Q: The target is an HTH arsR-type domain-containing protein. Its sequence is: MTKCDDFFRALSDETRQSILKMLERGQMCVCEIVRAFDVSQPTISHHLDILKRAGLIESERKGQNIYYSLNKNWFKECCCDFLSMFECCLDMVKTDKVAEKAKKIKQTARRTKKG
The binder is a minibinder of 88 residues, and its starting sequence is: SSFRKLLSMIFSILAELKESKGEDAREKLQKDIKELAEEAEKLDDEDSKMIKEELEAAEKGPPEDSMRALKILFYKMMSKFFSSDDDQ

Folding the sequences together gives this model.
């Protein structure tokens, strides 16, 4: 039931951190990720499994390939959950939430650009 | 590089703290803070200077300051992790 238990362990490896940064730009297949690192494909697949089990990435089959993408909402939820466990950090969580809401309102009020 | 290694150490410490509570966790945290500070001393990057200052303050302070330092570092590290994007 604890959804964020593996969150910190999944992020404690440099290669997994780099994979997550790459996925911020868009989904990638295993071969694209392997090409970015000087490690074997089985090693990359192991890292992807760890990240997927922690909920940080999702997989989708597109044709004959499996693509991985970052679960940004889950990542944000786990960060906020950790910070809220410590009362002295609750103000930081509240401020970020208010700033996020204000950003959405400002974006909408600014203009409705066709997009 | 060196920043990513410190990140890995911090996340590893936080994972252990989530698993362990009580007196053993406190002693482990103090040892981990010392190791983190020693590793940070090997870095001459501008980005690591803020981390060195927070760890030095935590090392000198009481055990409760270690938790505060970890929270601040966690917040700073997550901000840097996302803001070091090439959004530009």
């Amino acid at each position: 039931m604890t959804k964020c238990d593996d969150f910190f362990r999944a992020l404690s490896d440099e290669t997994r951190q780099s994979i997550l940064k790459m996925l911020e730009r868009g989904q990638m297949c295993v071969c694209e990720i392997v090409r970015a690192f000087d490690v074997s494909q089985p090693t990359i697949s192991h890292h992807l499994d760890i990240l997927k089990r922690a909920g940080l990435i999702e997989s989708e089959r597109k044709g004959q390939n499996i693509y991985y993408s970052l679960n940004k909402n889950w990542f944000k939820e786990c960060c906020c959950d950790f910070l809220s466990m410590f009362e002295c950090c609750l103000d930081m969580v509240k401020t970020d939430k208010v700033a996020e809401k204000a950003k959405k309102i400002k974006q909408t009020a600014r203009r409705t650009k066709k997009g | 590089s060196s920043f990513r290694k410190l990140l890995s150490m911090i996340f590893s410490i936080l994972a252990e703290l989530k698993e362990s509570k009580g007196e053993d966790a406190r002693e482990k945290l103090q040892k981990d803070i010392k190791e983190l500070a020693e590793e940070a001393e090997k870095l001459d990057d501008e980005d690591s200077k803020m981390i060195k200052e927070e760890l030095e303050a935590a090392e000198k302070g009481p055990p409760e300051d270690s938790m505060r330092a970890l929270k601040i570092l966690f917040y700073k590290m997550m901000s840097k992790f996302f803001s070091s994007d090439d959004d530009q």
Where on the target does the binder sit, and how far can the answers be trusted?

A: The site is mostly helical. The target's F7, F8, L11, C79, F82, L83 and M85 give it a greasy centre, with charged and polar residues such as D5, R9, E14, Q17, K21, D81 and D91 around it. Both the structures and the verdicts on binding are computed, not measured, so whether any of these designs really binds is unknown. The starting design has no pose clear enough to read contacts from.

Q: Evaluate the effect of F11M/K71S on the affinity of the binder for the target.

A: F11 is in the binder's helix 1 and K71 in its helix 4; what they touch at the start can't be said. Predicted affinity increases, and both swaps are kept. M11 now packs against the target's F8, L11 and S12, while S71 only grazes F82, L83, F86 and C89. A flexible, greasy methionine plausibly suits that patch, but the swaps share the credit.

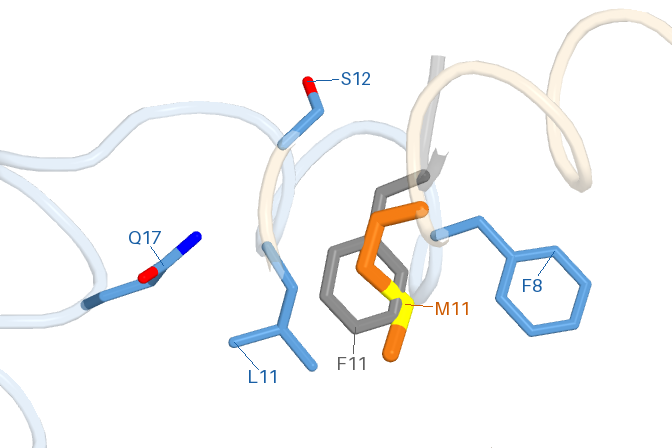
This close-up shows F11M, with the old side chain in gray, the new one in orange and the target's F8, L11, S12 and Q17 in blue. In every panel, a dashed line is a polar contact in that particular model; some don't hold up in repeat predictions, and the text doesn't count them.

Q: Does the K18Y/E64K variant gain or lose affinity for the target?

A: K18, in helix 1, forms a salt bridge (a pairing of opposite charges) with the target's D5 and packs on its F8. E64, in helix 4, has no steady contact. The variant is predicted to lose affinity, so the best design so far stands. Its pose is too uncertain to show what replaces the salt bridge, or which swap does the harm.

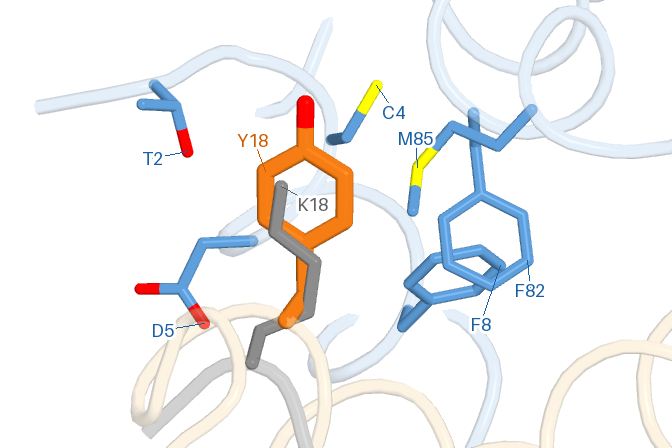
This close-up shows K18Y near the target's T2, C4, D5, F8, F82 and M85.

Q: With L7A/R68P, does the binder become less sticky toward the target?

A: L7 packs on the target's Q17 from helix 1, and R68 on its C88 from helix 4. Yes, it is predicted to be much less sticky, and neither swap is kept. No reliable contacts can be read for the variant. Alanine is smaller than leucine and proline lacks arginine's charge, so either change could contribute.

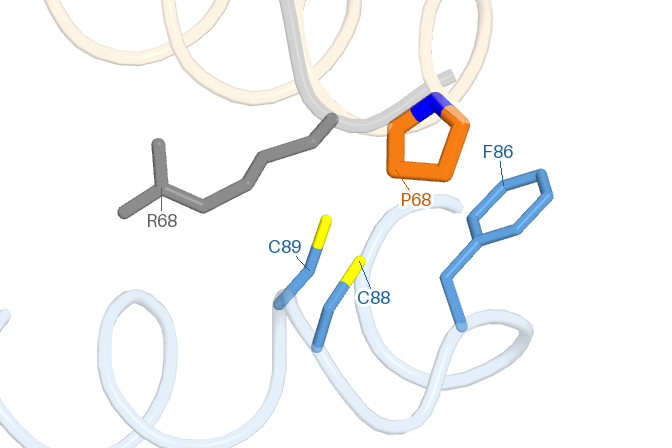
This close-up shows R68P near the target's F86, C88 and C89.

Q: Weaker or stronger: the binder with F82Y?

A: The binder's F82, late in helix 4, packs on the target's F75 and K76. Much weaker, by prediction, and phenylalanine stays. The variant's pose is unclear. The only chemical difference is tyrosine's added hydroxyl, which may be unwelcome beside a greasy residue like F75.

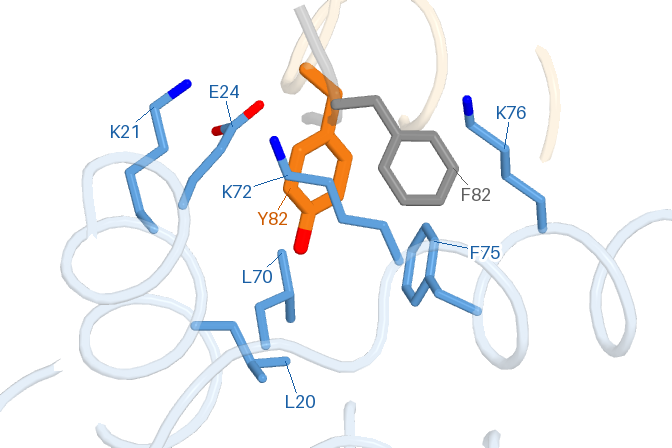
This close-up shows the binder's F82Y near the target's L20, K21, E24, L70, K72, F75 and K76.

Q: Does D85V reduce how well the binder holds onto the target?

A: D85 lies in the loop after helix 4 and only brushes the target's K21. Yes, the predicted hold is reduced, and D85 remains. The variant has no dependable pose, and so slight a contact doesn't explain the drop.

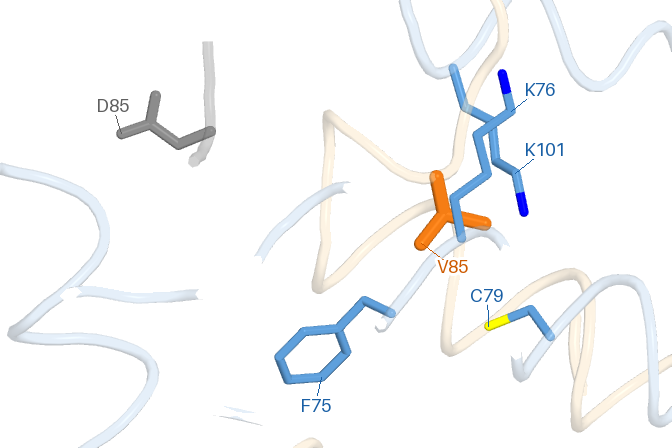
This close-up shows D85V, the variant laid onto the earlier design's pose, near the target's F75, K76, C79 and K101.

Q: If M11L/D85E were adopted, would it be worth keeping for binding purposes?

A: M11 packs on the target's F8, L11 and S12; D85 still just brushes K21. No, binding is predicted to decline, so neither swap is adopted. Both are conservative, leucine being greasy too and glutamate keeping the negative charge. With no clear pose for the variant, the cause stays open.

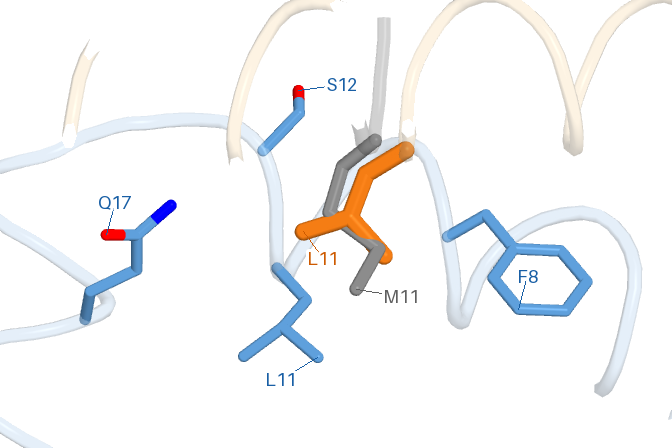
This close-up shows M11L near the target's F8, L11, S12 and Q17.

Q: Next, three swaps in helix 4. What does R68Y/F74K/Y75N do to affinity?

A: R68 packs on the target's C88. F74 reaches its F7, F8, C79, F82 and L83, and Y75 its L83, M92 and D96. Predicted affinity falls sharply, and all three swaps are dropped. The new contacts can't be read. Putting lysine's charge among the greasy residues around F74 is a likely problem, though the round can't separate it from the others.

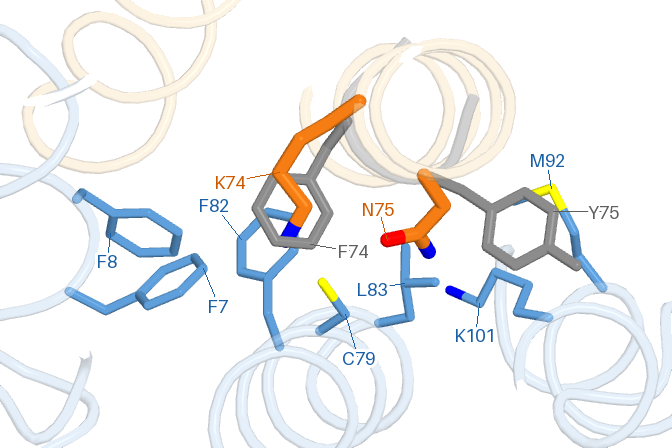
This close-up shows F74K and Y75N, the variant laid onto the earlier design's pose, near the target's F7, F8, C79, F82, L83, M92 and K101.

Q: Does the K5R/S8G/K18Y variant, which brings back K18Y, gain or lose affinity?

A: All three sites are in helix 1. K5 brushes the target's E14. S8 packs on S12 and hydrogen-bonds to that residue's backbone and to Q17. K18 holds D5 and packs on F8. The variant is predicted to gain affinity, and all three swaps carry forward. Y18 now packs on the target's C4, D5, F8, F82 and M85, R5 still brushes E14, and G8 has only light contacts. Tyrosine's broad aromatic ring may help, but no swap is isolated here.

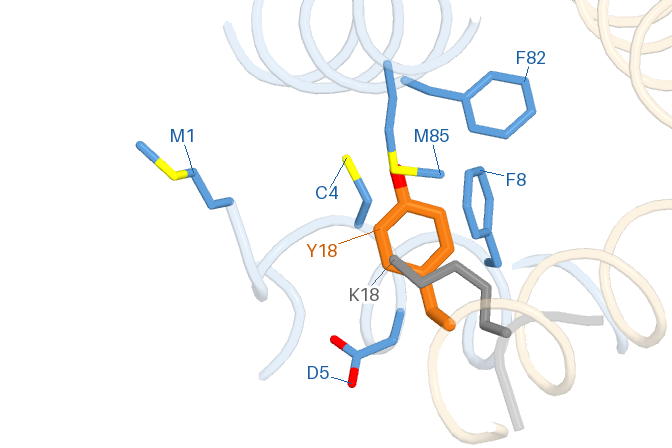
This close-up shows K18Y near the target's M1, C4, D5, F8, F82 and M85.

Q: With A15P/E19P, also in helix 1, does the binder become less sticky?

A: A15 packs on the target's F8 and R9, and E19 forms a salt bridge with R9. Yes, less sticky by prediction, and both residues stay as they were. P15 keeps only F8, P19 merely grazes M85, and Y18 no longer packs on C4 or D5. Proline has no charge to pair with R9, which may be part of the loss.

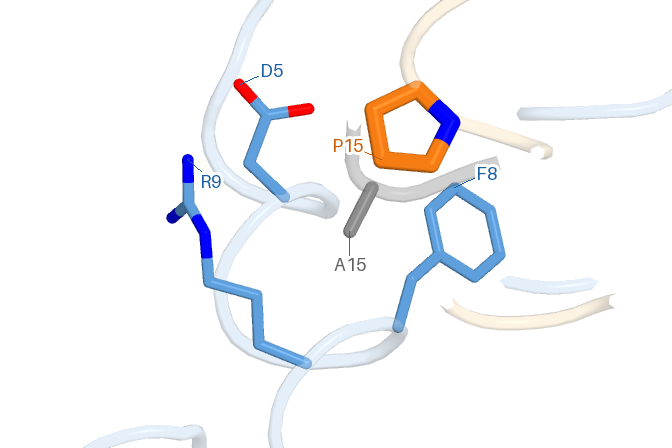
This close-up shows A15P near the target's D5, F8 and R9.

Q: Weaker or stronger: the binder with F74M?

A: F74 packs on the target's F7, F8, C79 and F82. Stronger, by prediction, and M74 is kept. It holds on to F8, C79 and F82 and swaps F7 for L83. Elsewhere, Y18 gains a hydrogen bond to the target's D81, and R68 gains a salt bridge with D91 and a hydrogen bond to the backbone of C88. Methionine keeps the spot greasy, and the new polar contacts may add to the gain.

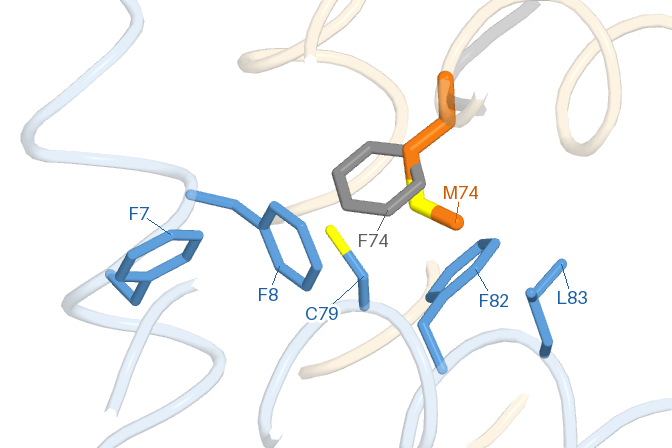
This close-up shows F74M near the target's F7, F8, C79, F82 and L83.

Q: Does M11H/S71K reduce the binder's hold?

A: M11 packs on the target's F8, L11 and S12, and S71 on its C89 and M92. Yes, the predicted hold is greatly reduced, and both swaps are rejected. No trustworthy pose shows where the new side chains go. Histidine is more polar than methionine, which may suit F8 and L11 poorly, but S71K could be as much to blame.

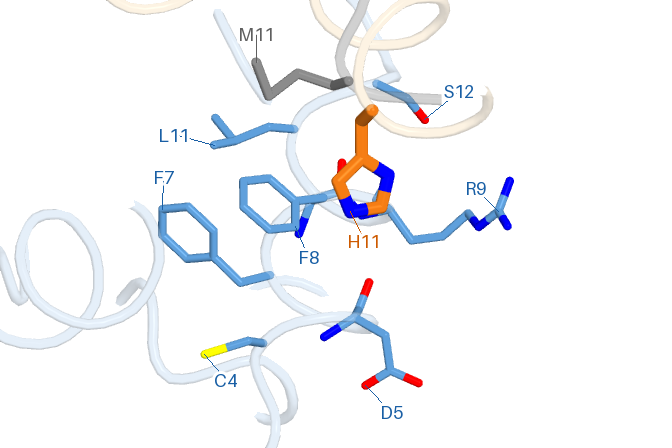
This close-up shows M11H, the variant laid onto the earlier design's pose, near the target's C4, D5, F7, F8, R9, L11 and S12.

Q: Would M67I be worth keeping for binding purposes?

A: M67, in helix 4, packs on the target's F86 and C88. Yes, binding is predicted to improve, and I67 is kept. It touches the same two residues, and the binder's F82 now also packs on the target's E24. Those contacts explain little of the gain; they show only that another greasy side chain fits here.

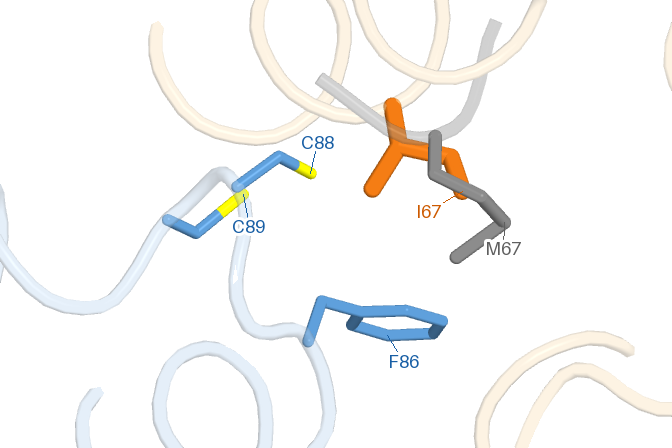
This close-up shows M67I near the target's F86, C88 and C89.

Q: Evaluate the effect of R4K/L14V, both in helix 1.

A: R4 packs on the target's E14 and Q17 and hydrogen-bonds to S18, while its backbone bonds to Q17. L14 packs on F8 and F82. Predicted affinity increases, and both swaps are kept. K4 and V14 repeat all of those contacts, each preserving the character of the old residue, positive or greasy. Nearby, M78 trades the target's L11 for F7 and C79. The contacts don't settle why the design improves.

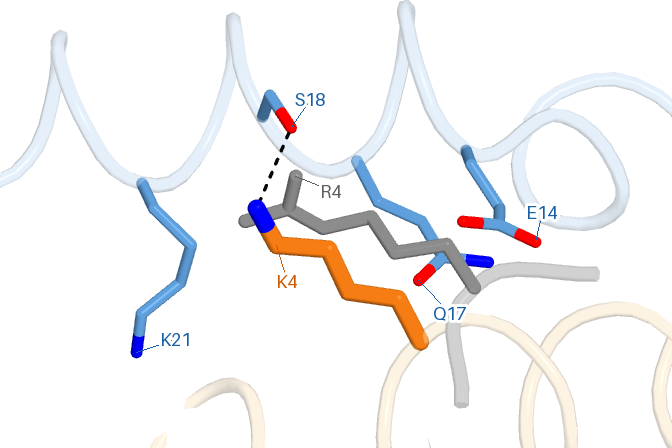
This close-up shows R4K near the target's E14, Q17, S18 and K21.

Q: Does I10L/F81L gain or lose affinity?

A: I10, in helix 1, has no steady contact. F81, in helix 4, packs on the target's Q17, L20 and K21, and its backbone hydrogen-bonds to K21. The variant is predicted to lose affinity, so the best design so far is unchanged. L10 still touches nothing steadily, while L81 only skims Q17, K21 and E24 and the backbone bond is gone. Leucine lacks the aromatic ring, a possible reason, though the swaps were made together.

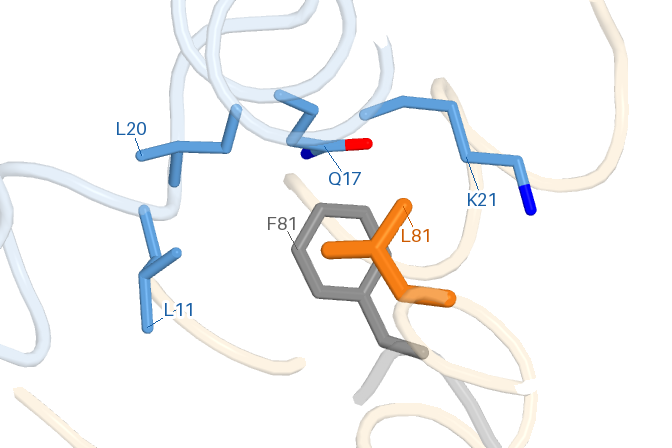
This close-up shows F81L near the target's L11, Q17, L20 and K21.

Q: And with Y18K/F81W, is the binder less sticky?

A: Y18 hydrogen-bonds to the target's T2 and D81 and packs on C4, D5, F8, D81, F82 and M85. F81 has the contacts just described. Yes, it is predicted to be far less sticky, and both swaps are refused. K18 forms salt bridges with D5 and D81 and keeps its greasy neighbours, but loses T2. W81 keeps F81's contacts and adds L11. Losing tyrosine's ring may cost more than the new charge pairs return, but the larger tryptophan may matter too.

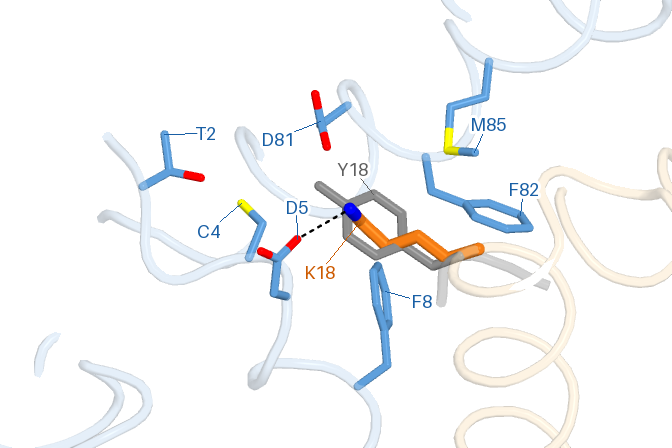
This close-up shows Y18K near the target's T2, C4, D5, F8, D81, F82 and M85.

Q: Weaker or stronger: the binder with E64R/M74Y?

A: E64 packs on the target's C88, and M74 on its F8, C79 and F82. Weaker, by prediction, and neither swap is kept. R64 hardly meets C88. Y74 keeps M74's contacts and adds hydrogen bonds to the backbone of C78 and C79, yet A15 loses F8, R68 loses M92 and M78 loses C79. Tyrosine's bulk may disturb its neighbours, though E64R can't be ruled out.

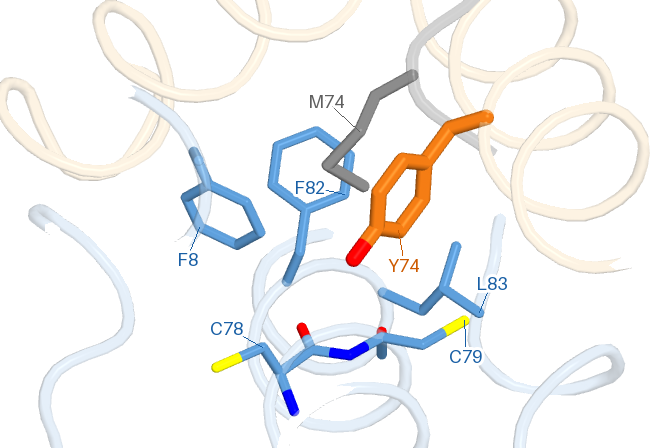
This close-up shows M74Y near the target's F8, C78, C79, F82 and L83.

Q: F82Y returns, now alone on the improved design. Does it reduce the hold?

A: The binder's F82 packs on the target's K72 and F75. Yes, the predicted hold is reduced, and F82 stays. Y82 keeps K72 but loses F75. M74 also lets go of the target's F82, and M78 of F7 and C79. As before, the added hydroxyl may sit badly beside F75.

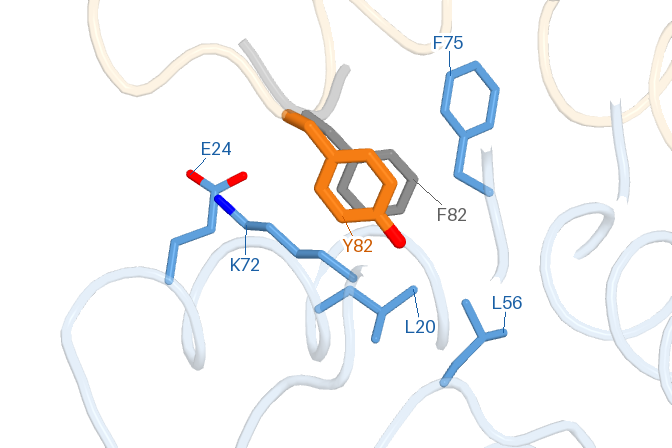
This close-up shows the binder's F82Y, the old binder laid onto the new pose, near the target's L20, E24, L56, K72 and F75.

Q: Would E64K, on its own, be worth keeping?

A: E64 packs on the target's C88. Not especially; predicted binding barely changes, and the swap isn't adopted. K64 also packs on C88. The backbone of the binder's F82 gains a hydrogen bond to K72, while Y18 loses its bond to D81. Reversing the charge at 64 seems to matter little here.

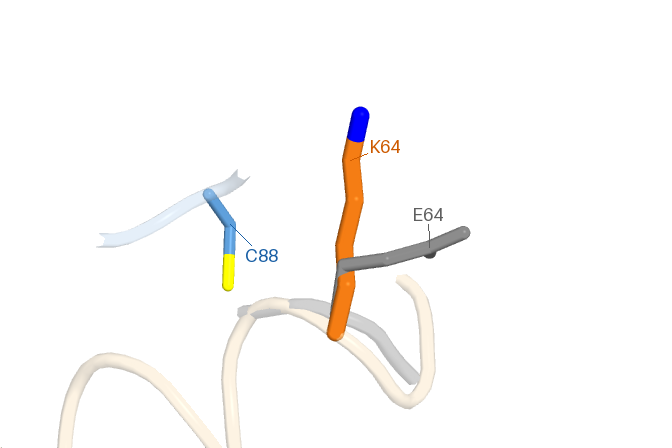
This close-up shows E64K near the target's C88.

Q: What is the effect of E59A, in helix 3?

A: E59 has no steady contact with the target. There is no discernible effect on predicted affinity, and E59 is retained. A59 touches nothing steadily either, which fits a position away from the interface.

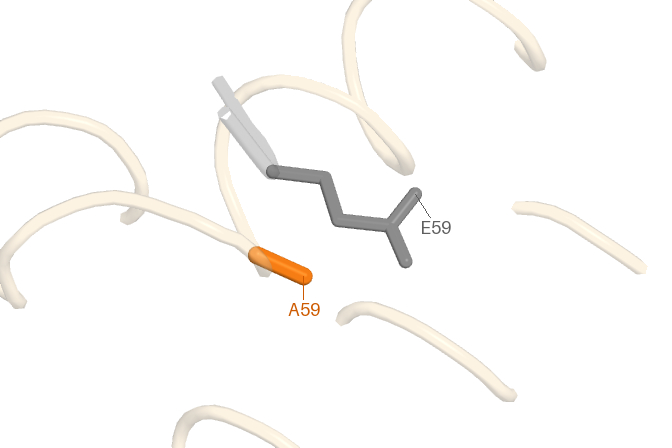
This close-up shows E59A, the old binder laid onto the new pose, with no target residue near enough to be drawn.

Q: Which design comes out best overall?

A: The one reached with R4K/L14V. It is predicted to bind far better than the start, and its modelled interface is confident. Its sequence is: SSFKRLLGMIMSIVAELYESKGEDAREKLQKDIKELAEEAEKLDDEDSKMIKEELEAAEKGPPEDSIRALSILMYKMMSKFFSSDDDQ

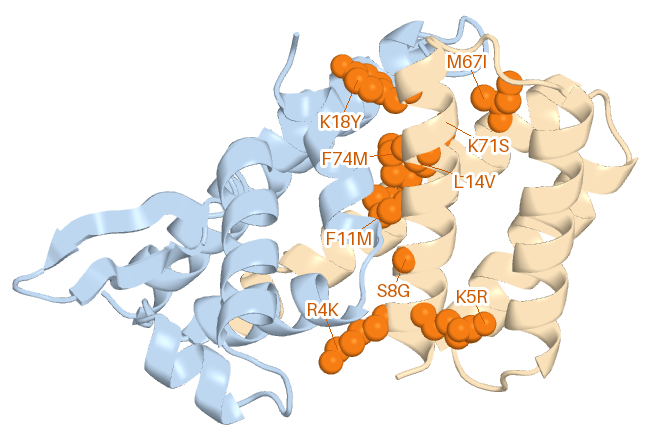
The whole final complex is shown with the target in pale blue, the binder in pale orange and the side chains that differ from the start as orange spheres.

Q: So what does this target want from a binder?

A: The predictions favor two binder helices, 1 and 4, that bury greasy side chains against the target's F7, F8, L11, C79 and F82. Positions 11 and 74 do best as methionine: every replacement tried at either scores worse, though always alongside another swap. Position 14 accepts valine, and 67 accepts isoleucine.

Position 18 favors tyrosine, which joins aromatic packing to hydrogen bonds with T2 and D81, although K18Y failed in its first pairing. Positions 81 and 82 favor phenylalanine. The case is firmer at 82, where tyrosine fails twice on its own, than at 81, where each swap had a partner.

Around the rim, charge should match the target: a positive residue at 4 near E14, E19 facing R9, and R68 facing D91.

What to avoid, as far as the predictions go, is lysine at 74, proline at 15 and 19, and a hydroxyl at 82. Positions 59 and 64 look more tolerant, since E59A and E64K alone change little.